Engineer: The target is bacterial molybdopterin converting factor subunit 1, and the binder is an antibody Fv.

Target sequence: MIRIIFFAQLRESLGVGEIQWPLNQIETLESVISELQSQSEIWRRALSNQNLLMSINKEFAKPDSKVKPGDEVAFFPPVTGG

Starting heavy and light chains: VH: EVQLQQSGPELVQPGASVKISCKTSGYDFTKYRMHWVKQSHGKSLEWIGGIKVRTGETSYKQSFKDKATLTVDKSSSTAYMELNSLTSEDSAVYYCATIGLAYWGQGTLVTVSA VL: DILLTQSPAILSVSPGERVSFSCRASQSVEVYLHWFQQRINGSPRLLIEYAKLSLSGIPSRFSGSGSGTDFTLTINSVESEDIADYYCQQTYGTPSTFGSGTKLEIK

Folding the sequences together gives this model.
Amino acid sequence: MIRIIFFAQLRESLGVGEIQWPLNQIETLESVISELQSQSEIWRRALSNQNLLMSINKEFAKPDSKVKPGDEVAFFPPVTGG
Amino acid sequence: EVQLQQSGPELVQPGASVKISCKTSGYDFTKYRMHWVKQSHGKSLEWIGGIKVRTGETSYKQSFKDKATLTVDKSSSTAYMELNSLTSEDSAVYYCATIGLAYWGQGTLVTVSA
Amino acid sequence: DILLTQSPAILSVSPGERVSFSCRASQSVEVYLHWFQQRINGSPRLLIEYAKLSLSGIPSRFSGSGSGTDFTLTINSVESEDIADYYCQQTYGTPSTFGSGTKLEIK
Repeated sequence: MIRIIFFAQLRESLGVGEIQWPLNQIETLESVISELQSQSEIWRRALSNQNLLMSINKEFAKPDSKVKPGDEVAFFPPVTGG
Repeated sequence: EVQLQQSGPELVQPGASVKISCKTSGYDFTKYRMHWVKQSHGKSLEWIGGIKVRTGETSYKQSFKDKATLTVDKSSSTAYMELNSLTSEDSAVYYCATIGLAYWGQGTLVTVSA
Repeated sequence: DILLTQSPAILSVSPGERVSFSCRASQSVEVYLHWFQQRINGSPRLLIEYAKLSLSGIPSRFSGSGSGTDFTLTINSVESEDIADYYCQQTYGTPSTFGSGTKLEIK
């Protein structure tokens, strides 16, 4: 299991701020994103319409970063300064 | 634009089999499950099963486990459902749907003649 | 299997009226309840996911509410294009199941 946290408008668009997600082996963050998106249109749109910022255990991460059971993953909407 | 184009209507004899195709475009076919749904005349919708396109893993409603077989061809971005041993109770419109059930094919009418 | 009971079977209203569709689950489905519209000769169209989240392009007159066992789809001002059958679906349990539908008629 991993803990996944959603901030700001991602939280509003998804209607949840946090979920527990099954993970029983090491995967890429991109693979986790793909599985989340596969759930529904709301999930697909929320996680694909922006340049997502992401972290693993409170450190910035990239799509190819490795995620293991017990990790905390967070997603943030893109910086709005543009 | 996400599009699911199903094969045309089928008129078949009892005991026969049919294979319905669902050709997709406008999205990453391998990323999402494909679901199949039955709608009998004048009745509600019934989930048949789904296939995780990337792995080929299937799940079926128990009543369809011996009736339906779900497959995919990744190279053509096409999903298939085969129905075997057809009876008049199998006469219905059959839909494919994906990204949850957000995008639907146009439906395939299957008529099993007596 | 989780049974979804939709009531009434038929709703008949005048244009501009508010209408509500009821869906009751035989056990809690939390928020895993979704609403579809199906016009005559059409494929089902997903309107609402997770009880209350509207899909892009769905008119704002459609809204959903509820959790657990009791769910409502509301059209706050019915238009003639809303003539259709409406279905609820749960994805909490396996197999996924649908309600029997409510037909909307316009007087």

Where is the site?

Analyst: It spans target Glu35 to Arg44, a mostly helical stretch, and Ser13 to Pro22, which includes a strand. Numbering runs sequentially along each chain. All structures and binding outcomes here are computed, with no measurements behind them.

Engineer: Light Tyr50, in CDR-L2, rests against target Ser40 and Trp43. Would light Tyr50Val bind less well than the starting design?

Analyst: Yes, far less well by prediction. No reliable pose emerges; valine may be too short to reach Trp43.

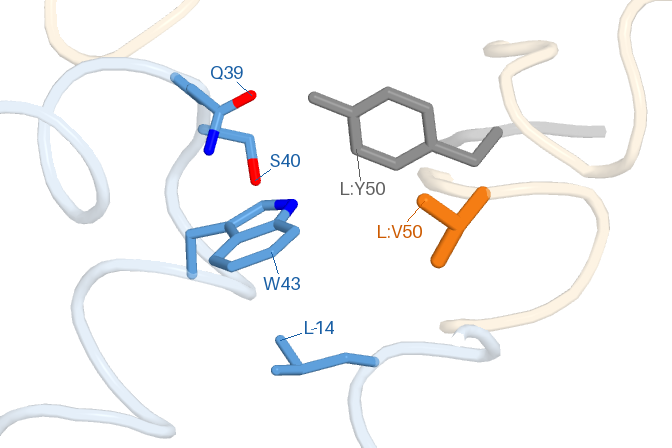
Light Tyr50Val near target Ser40 and Trp43, with the old side chain gray, the new one orange and target residues blue. Here and below, any dashes link polar atoms that lie close in one sampled model; the text goes by what most predictions agree on, which may be fewer bonds.

Engineer: Light Thr91, in CDR-L3, has no stable contact. Tell me whether light Tyr50Met + light Thr91Asn affects binding.

Analyst: It seems to: predicted binding improves, making this the running best. Met50 lies against target Trp43, Asn91 hydrogen-bonds to the target Gln39 backbone, and heavy Arg33 gains a salt bridge with target Glu35. A flexible side chain and an added amide plausibly fit better, but this round cannot separate them.

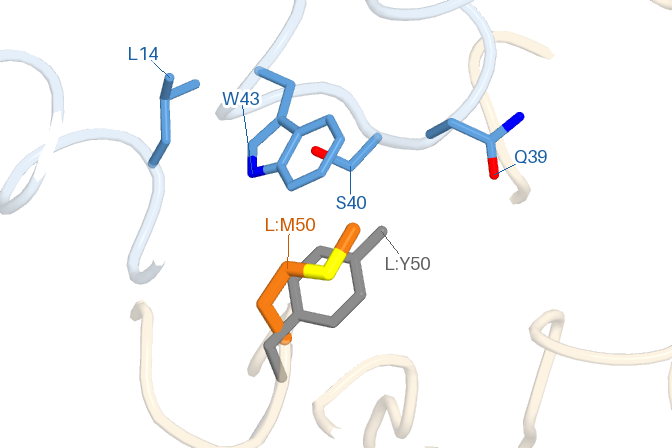
Light Tyr50Met beside target Gln39, Ser40 and Trp43.

Engineer: Light Tyr32, in CDR-L1, touches target Trp43. Framework light Glu49 hydrogen-bonds to target Ser40 and the backbone of Glu41 and Ile42. Explain whether light Tyr32Met + light Glu49Met gains or loses affinity.

Analyst: It loses a great deal of predicted affinity, and no dependable pose remains. Methionine cannot reproduce the carboxylate's hydrogen bonds, though losing the ring could matter too.

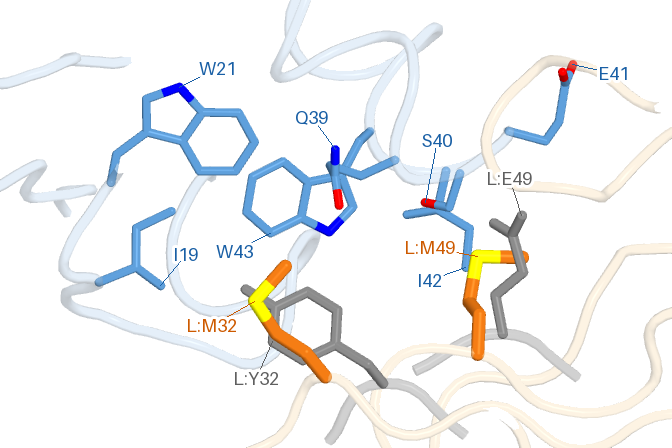
Light Tyr32Met + light Glu49Met with target Ser40, Glu41, Ile42 and Trp43.

Engineer: Heavy Tyr32, in CDR-H1, contacts target Gln37, Ser38 and Arg44. Does heavy Tyr32Asn render the binder less effective?

Analyst: No, it is predicted to be more effective and becomes the running best. Asn32 touches only Ser38, and light Asn91 loses its backbone bond, so the contacts don't explain the gain.

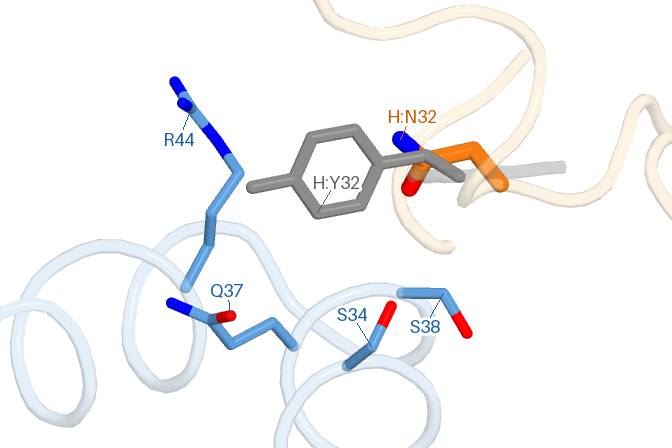
Heavy Tyr32Asn near target Gln37, Ser38 and Arg44.

Engineer: Light Tyr32 still leans on target Trp43. Would light Tyr32Phe bind less well than the running best?

Analyst: No, it is expected to bind better, and it carries forward. Phe32 contacts target Ile19, Trp21, Gln39 and Trp43. Without the hydroxyl, the ring probably settles more easily into this largely nonpolar patch. Light Glu30 also gains a hydrogen bond to the target Gln20 backbone, and heavy Arg33 one to target Ser38.

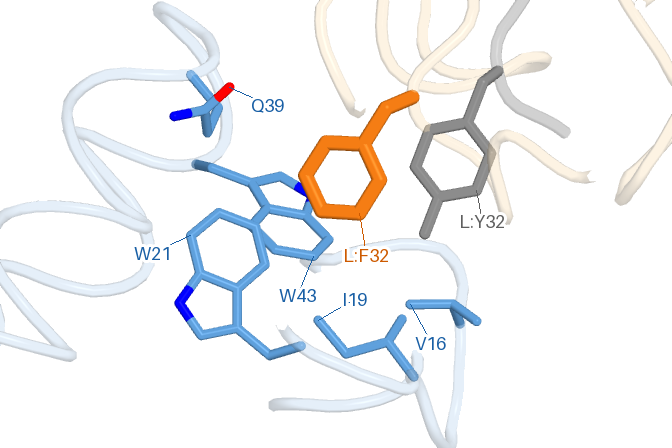
Light Tyr32Phe among target Ile19, Trp21, Gln39 and Trp43.

Engineer: Heavy Ala102, in CDR-H3, grazes target Glu41, and light Val31, in CDR-L1, meets target Val16. Tell me whether heavy Ala102Asn + light Val31Leu affects binding.

Analyst: It seems to: modelled binding weakens sharply. Both keep their contacts, but heavy Ile99 leaves target Arg44 and heavy Tyr103 loses its hydrogen bond to Glu41. Either larger side chain might displace its neighbours.

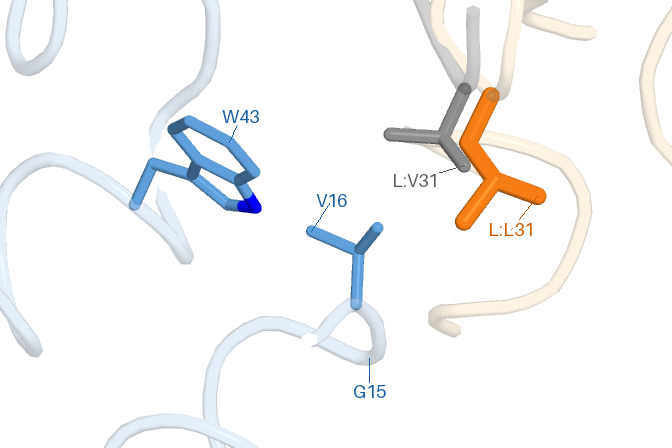
Light Val31Leu near target Gly15, Val16 and Trp43.

Engineer: Light Glu30, in CDR-L1, lies along target Ile19 and Gln20, bonding to the latter's backbone. Explain whether light Glu30Gly gains or loses affinity.

Analyst: It loses heavily in predicted affinity. Gly30 makes no lasting contact, and light Tyr92 also loses its bond to the Gln20 backbone. The glutamate likely helps secure this strand.

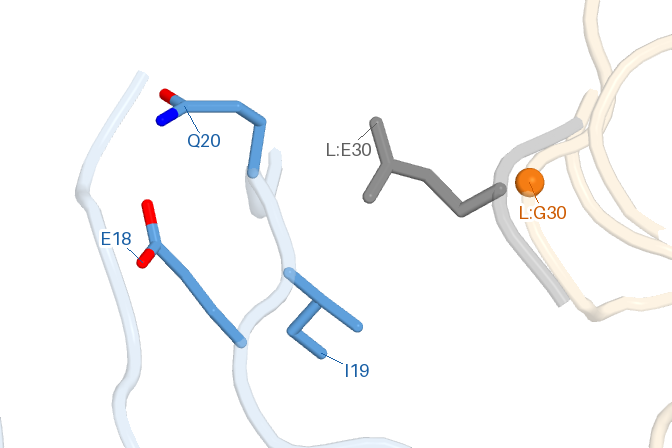
Light Glu30Gly beside target Glu18, Ile19 and Gln20.

Engineer: Light Glu49 hydrogen-bonds to target Ser40, Glu41 and Ile42. Does light Glu49Asp render the binder less effective?

Analyst: No, it is predicted to be about equally effective, so the running best stays. Asp49 packs less extensively but keeps those bonds, suggesting that the carboxylate matters more than side-chain length.

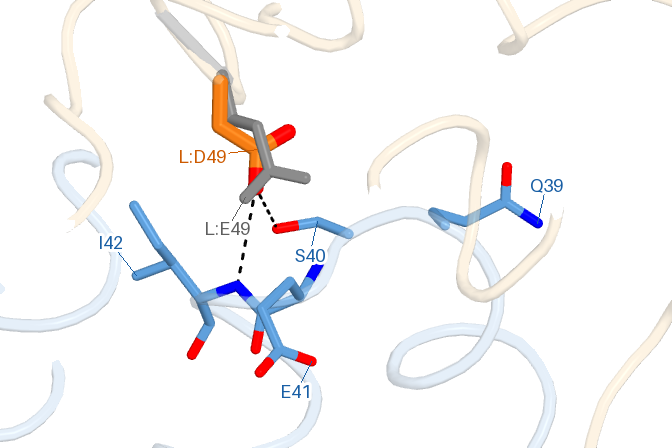
Light Glu49Asp with target Ser40, Glu41 and Ile42.

Engineer: Light Leu53, in CDR-L2, covers target Leu14, Gly15 and Ile42. Would light Leu53Val bind less well?

Analyst: Yes, much less well in the predictions. Val53 reaches only Ile42, and light Glu30 loses its backbone bond. Valine is apparently too short to bridge this hydrophobic surface.

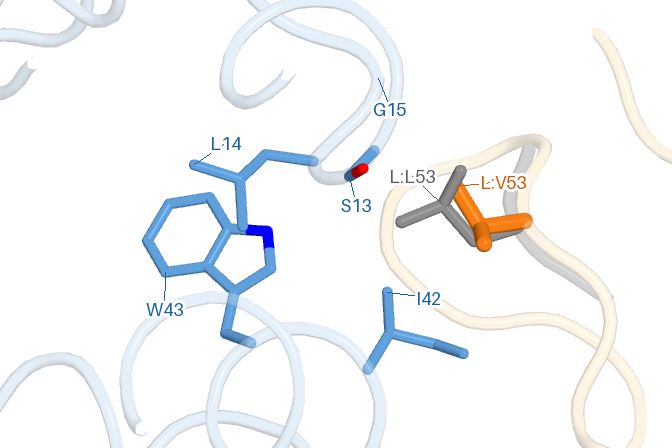
Light Leu53Val near target Leu14, Gly15 and Ile42.

Engineer: Heavy Arg33, in CDR-H1, pairs with target Glu35 and hydrogen-bonds to Ser38. Tell me whether heavy Arg33His + light Leu53Phe, replacing that same leucine, affects binding.

Analyst: It seems to: computed binding weakens. His33 hydrogen-bonds to both partners but gives up the salt bridge. Phe53 keeps the leucine's contacts and adds target Ser13, while light Glu49 loses its bond to Ser40. Lost charge or added bulk could be responsible.

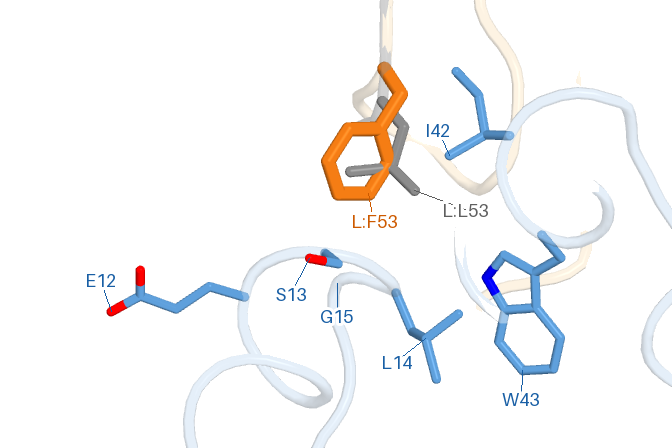
Light Leu53Phe beside target Ser13, Leu14, Gly15 and Ile42.

Engineer: Light Tyr92, in CDR-L3, bonds to the target Gln20 backbone and rests on Pro22. Explain whether light Tyr92Asp gains or loses affinity.

Analyst: It loses predicted affinity. Asp92 holds neither contact, presumably lacking both the reach and the ring surface.

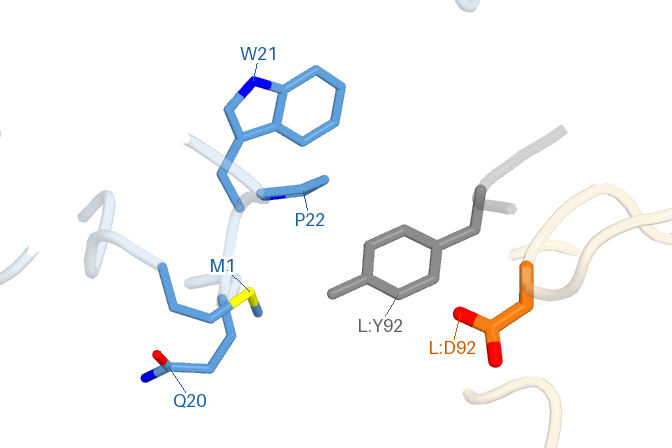
Light Tyr92Asp near target Gln20, Trp21 and Pro22.

Engineer: Back to light Glu30, against target Ile19 and Gln20. Does light Glu30Tyr render the binder less effective?

Analyst: Yes, it is modelled as less effective, though the drop is smaller than with glycine. Tyr30 touches both residues but lacks the backbone hydrogen bond, so packing and bonding probably each contribute.

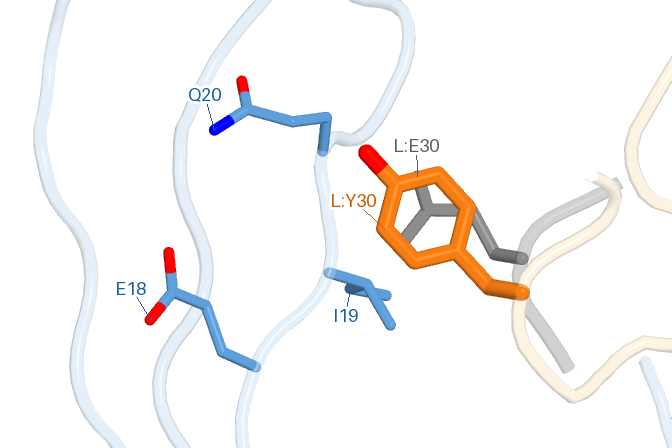
Light Glu30Tyr alongside target Glu18, Ile19 and Gln20.

Engineer: Light Met50 now contacts target Gln39, Ser40 and Trp43. Would light Met50Tyr, restoring the original residue, bind less well?

Analyst: Yes, far less well by prediction. Tyr50 keeps Ser40 and Trp43 but misses Gln39, and light Glu30 loses its backbone bond. This isolates methionine's value in the current design, where a rigid ring may fit poorly.

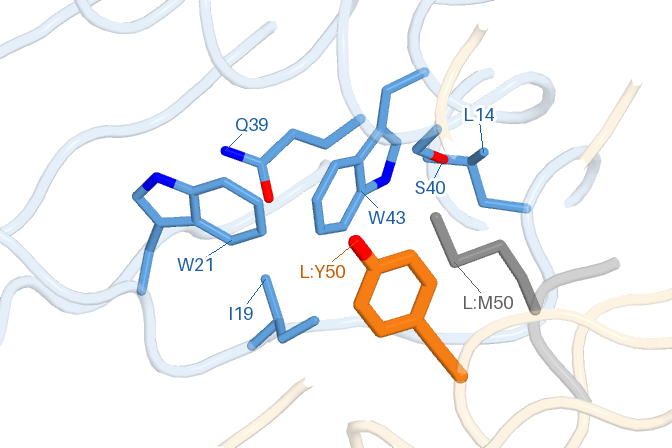
Light Met50Tyr near target Gln39, Ser40 and Trp43.

Engineer: Light Met50 has those same partners, and light Leu55, in CDR-L2, touches target Ile42. Tell me whether light Met50Leu + light Leu55Phe affects binding.

Analyst: It seems to: predicted binding weakens greatly. Leu50 also misses Gln39, Phe55 contacts Glu41 instead of Ile42, and light Glu49 loses its Ser40 bond. Position 50 may prefer an unbranched chain, but either mutation could cause the drop.

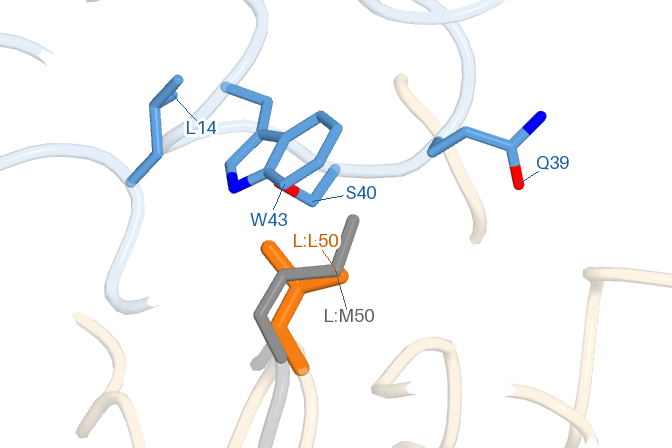
Light Met50Leu beside target Gln39, Ser40 and Trp43.

Engineer: Light Asn91 now hydrogen-bonds to the side chain and backbone of target Gln39. Explain whether light Asn91Tyr gains or loses affinity.

Analyst: It suffers a large predicted loss. Tyr91 touches Gln39 without either bond, so a compact amide seems to suit this spot better than a ring.

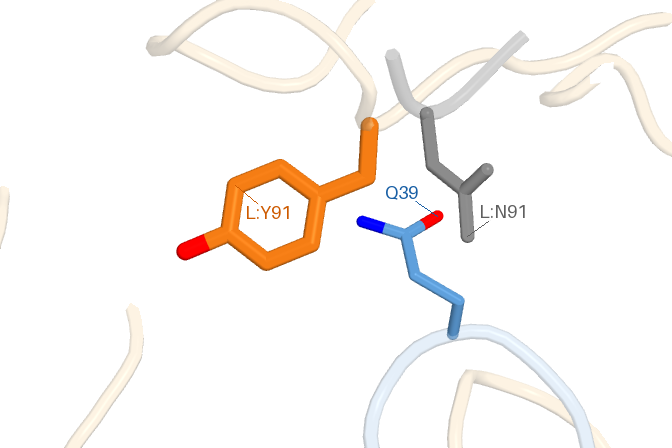
Light Asn91Tyr next to target Gln39.

Engineer: Which design is best overall?

Analyst: The one carrying heavy Tyr32Asn + light Tyr32Phe + light Tyr50Met + light Thr91Asn. It is predicted to bind far better than the start, with a confidently modelled interface.

Final sequences: VH: EVQLQQSGPELVQPGASVKISCKTSGYDFTKNRMHWVKQSHGKSLEWIGGIKVRTGETSYKQSFKDKATLTVDKSSSTAYMELNSLTSEDSAVYYCATIGLAYWGQGTLVTVSA VL: DILLTQSPAILSVSPGERVSFSCRASQSVEVFLHWFQQRINGSPRLLIEMAKLSLSGIPSRFSGSGSGTDFTLTINSVESEDIADYYCQQNYGTPSTFGSGTKLEIK

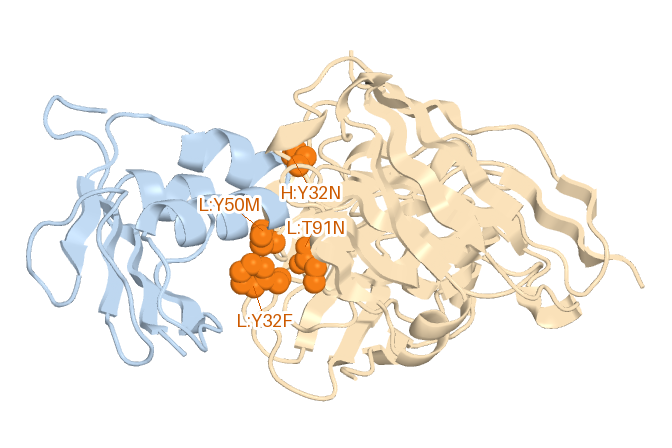
The final complex, with the target pale blue, the binder pale orange and side chains that differ from the start as orange spheres.

Engineer: What does this target want from a binder?

Analyst: The predictions favor nonpolar packing flanked by hydrogen bonds. Around target Trp43, they prefer phenylalanine at light 32 and flexible methionine at light 50, with leucine at light 53 spanning target Leu14 and Ile42.

For polar contacts, they favor glutamate at light 30 and tyrosine at light 92 on the target Gln20 backbone, asparagine at light 91 on Gln39, and either acidic residue at light 49 beside Ser40. Heavy Arg33 and Lys52 form modelled salt bridges with target Glu35, while heavy Ile99 and Tyr103 meet Glu41, though none is tested alone. Asparagine beats tyrosine at heavy 32 for unclear reasons.

The predictions disfavor valine at light 50 or 53, tyrosine at light 50 or 91, and replacements at light 30 or 92 that give up the hydrogen bonds to the target's strand.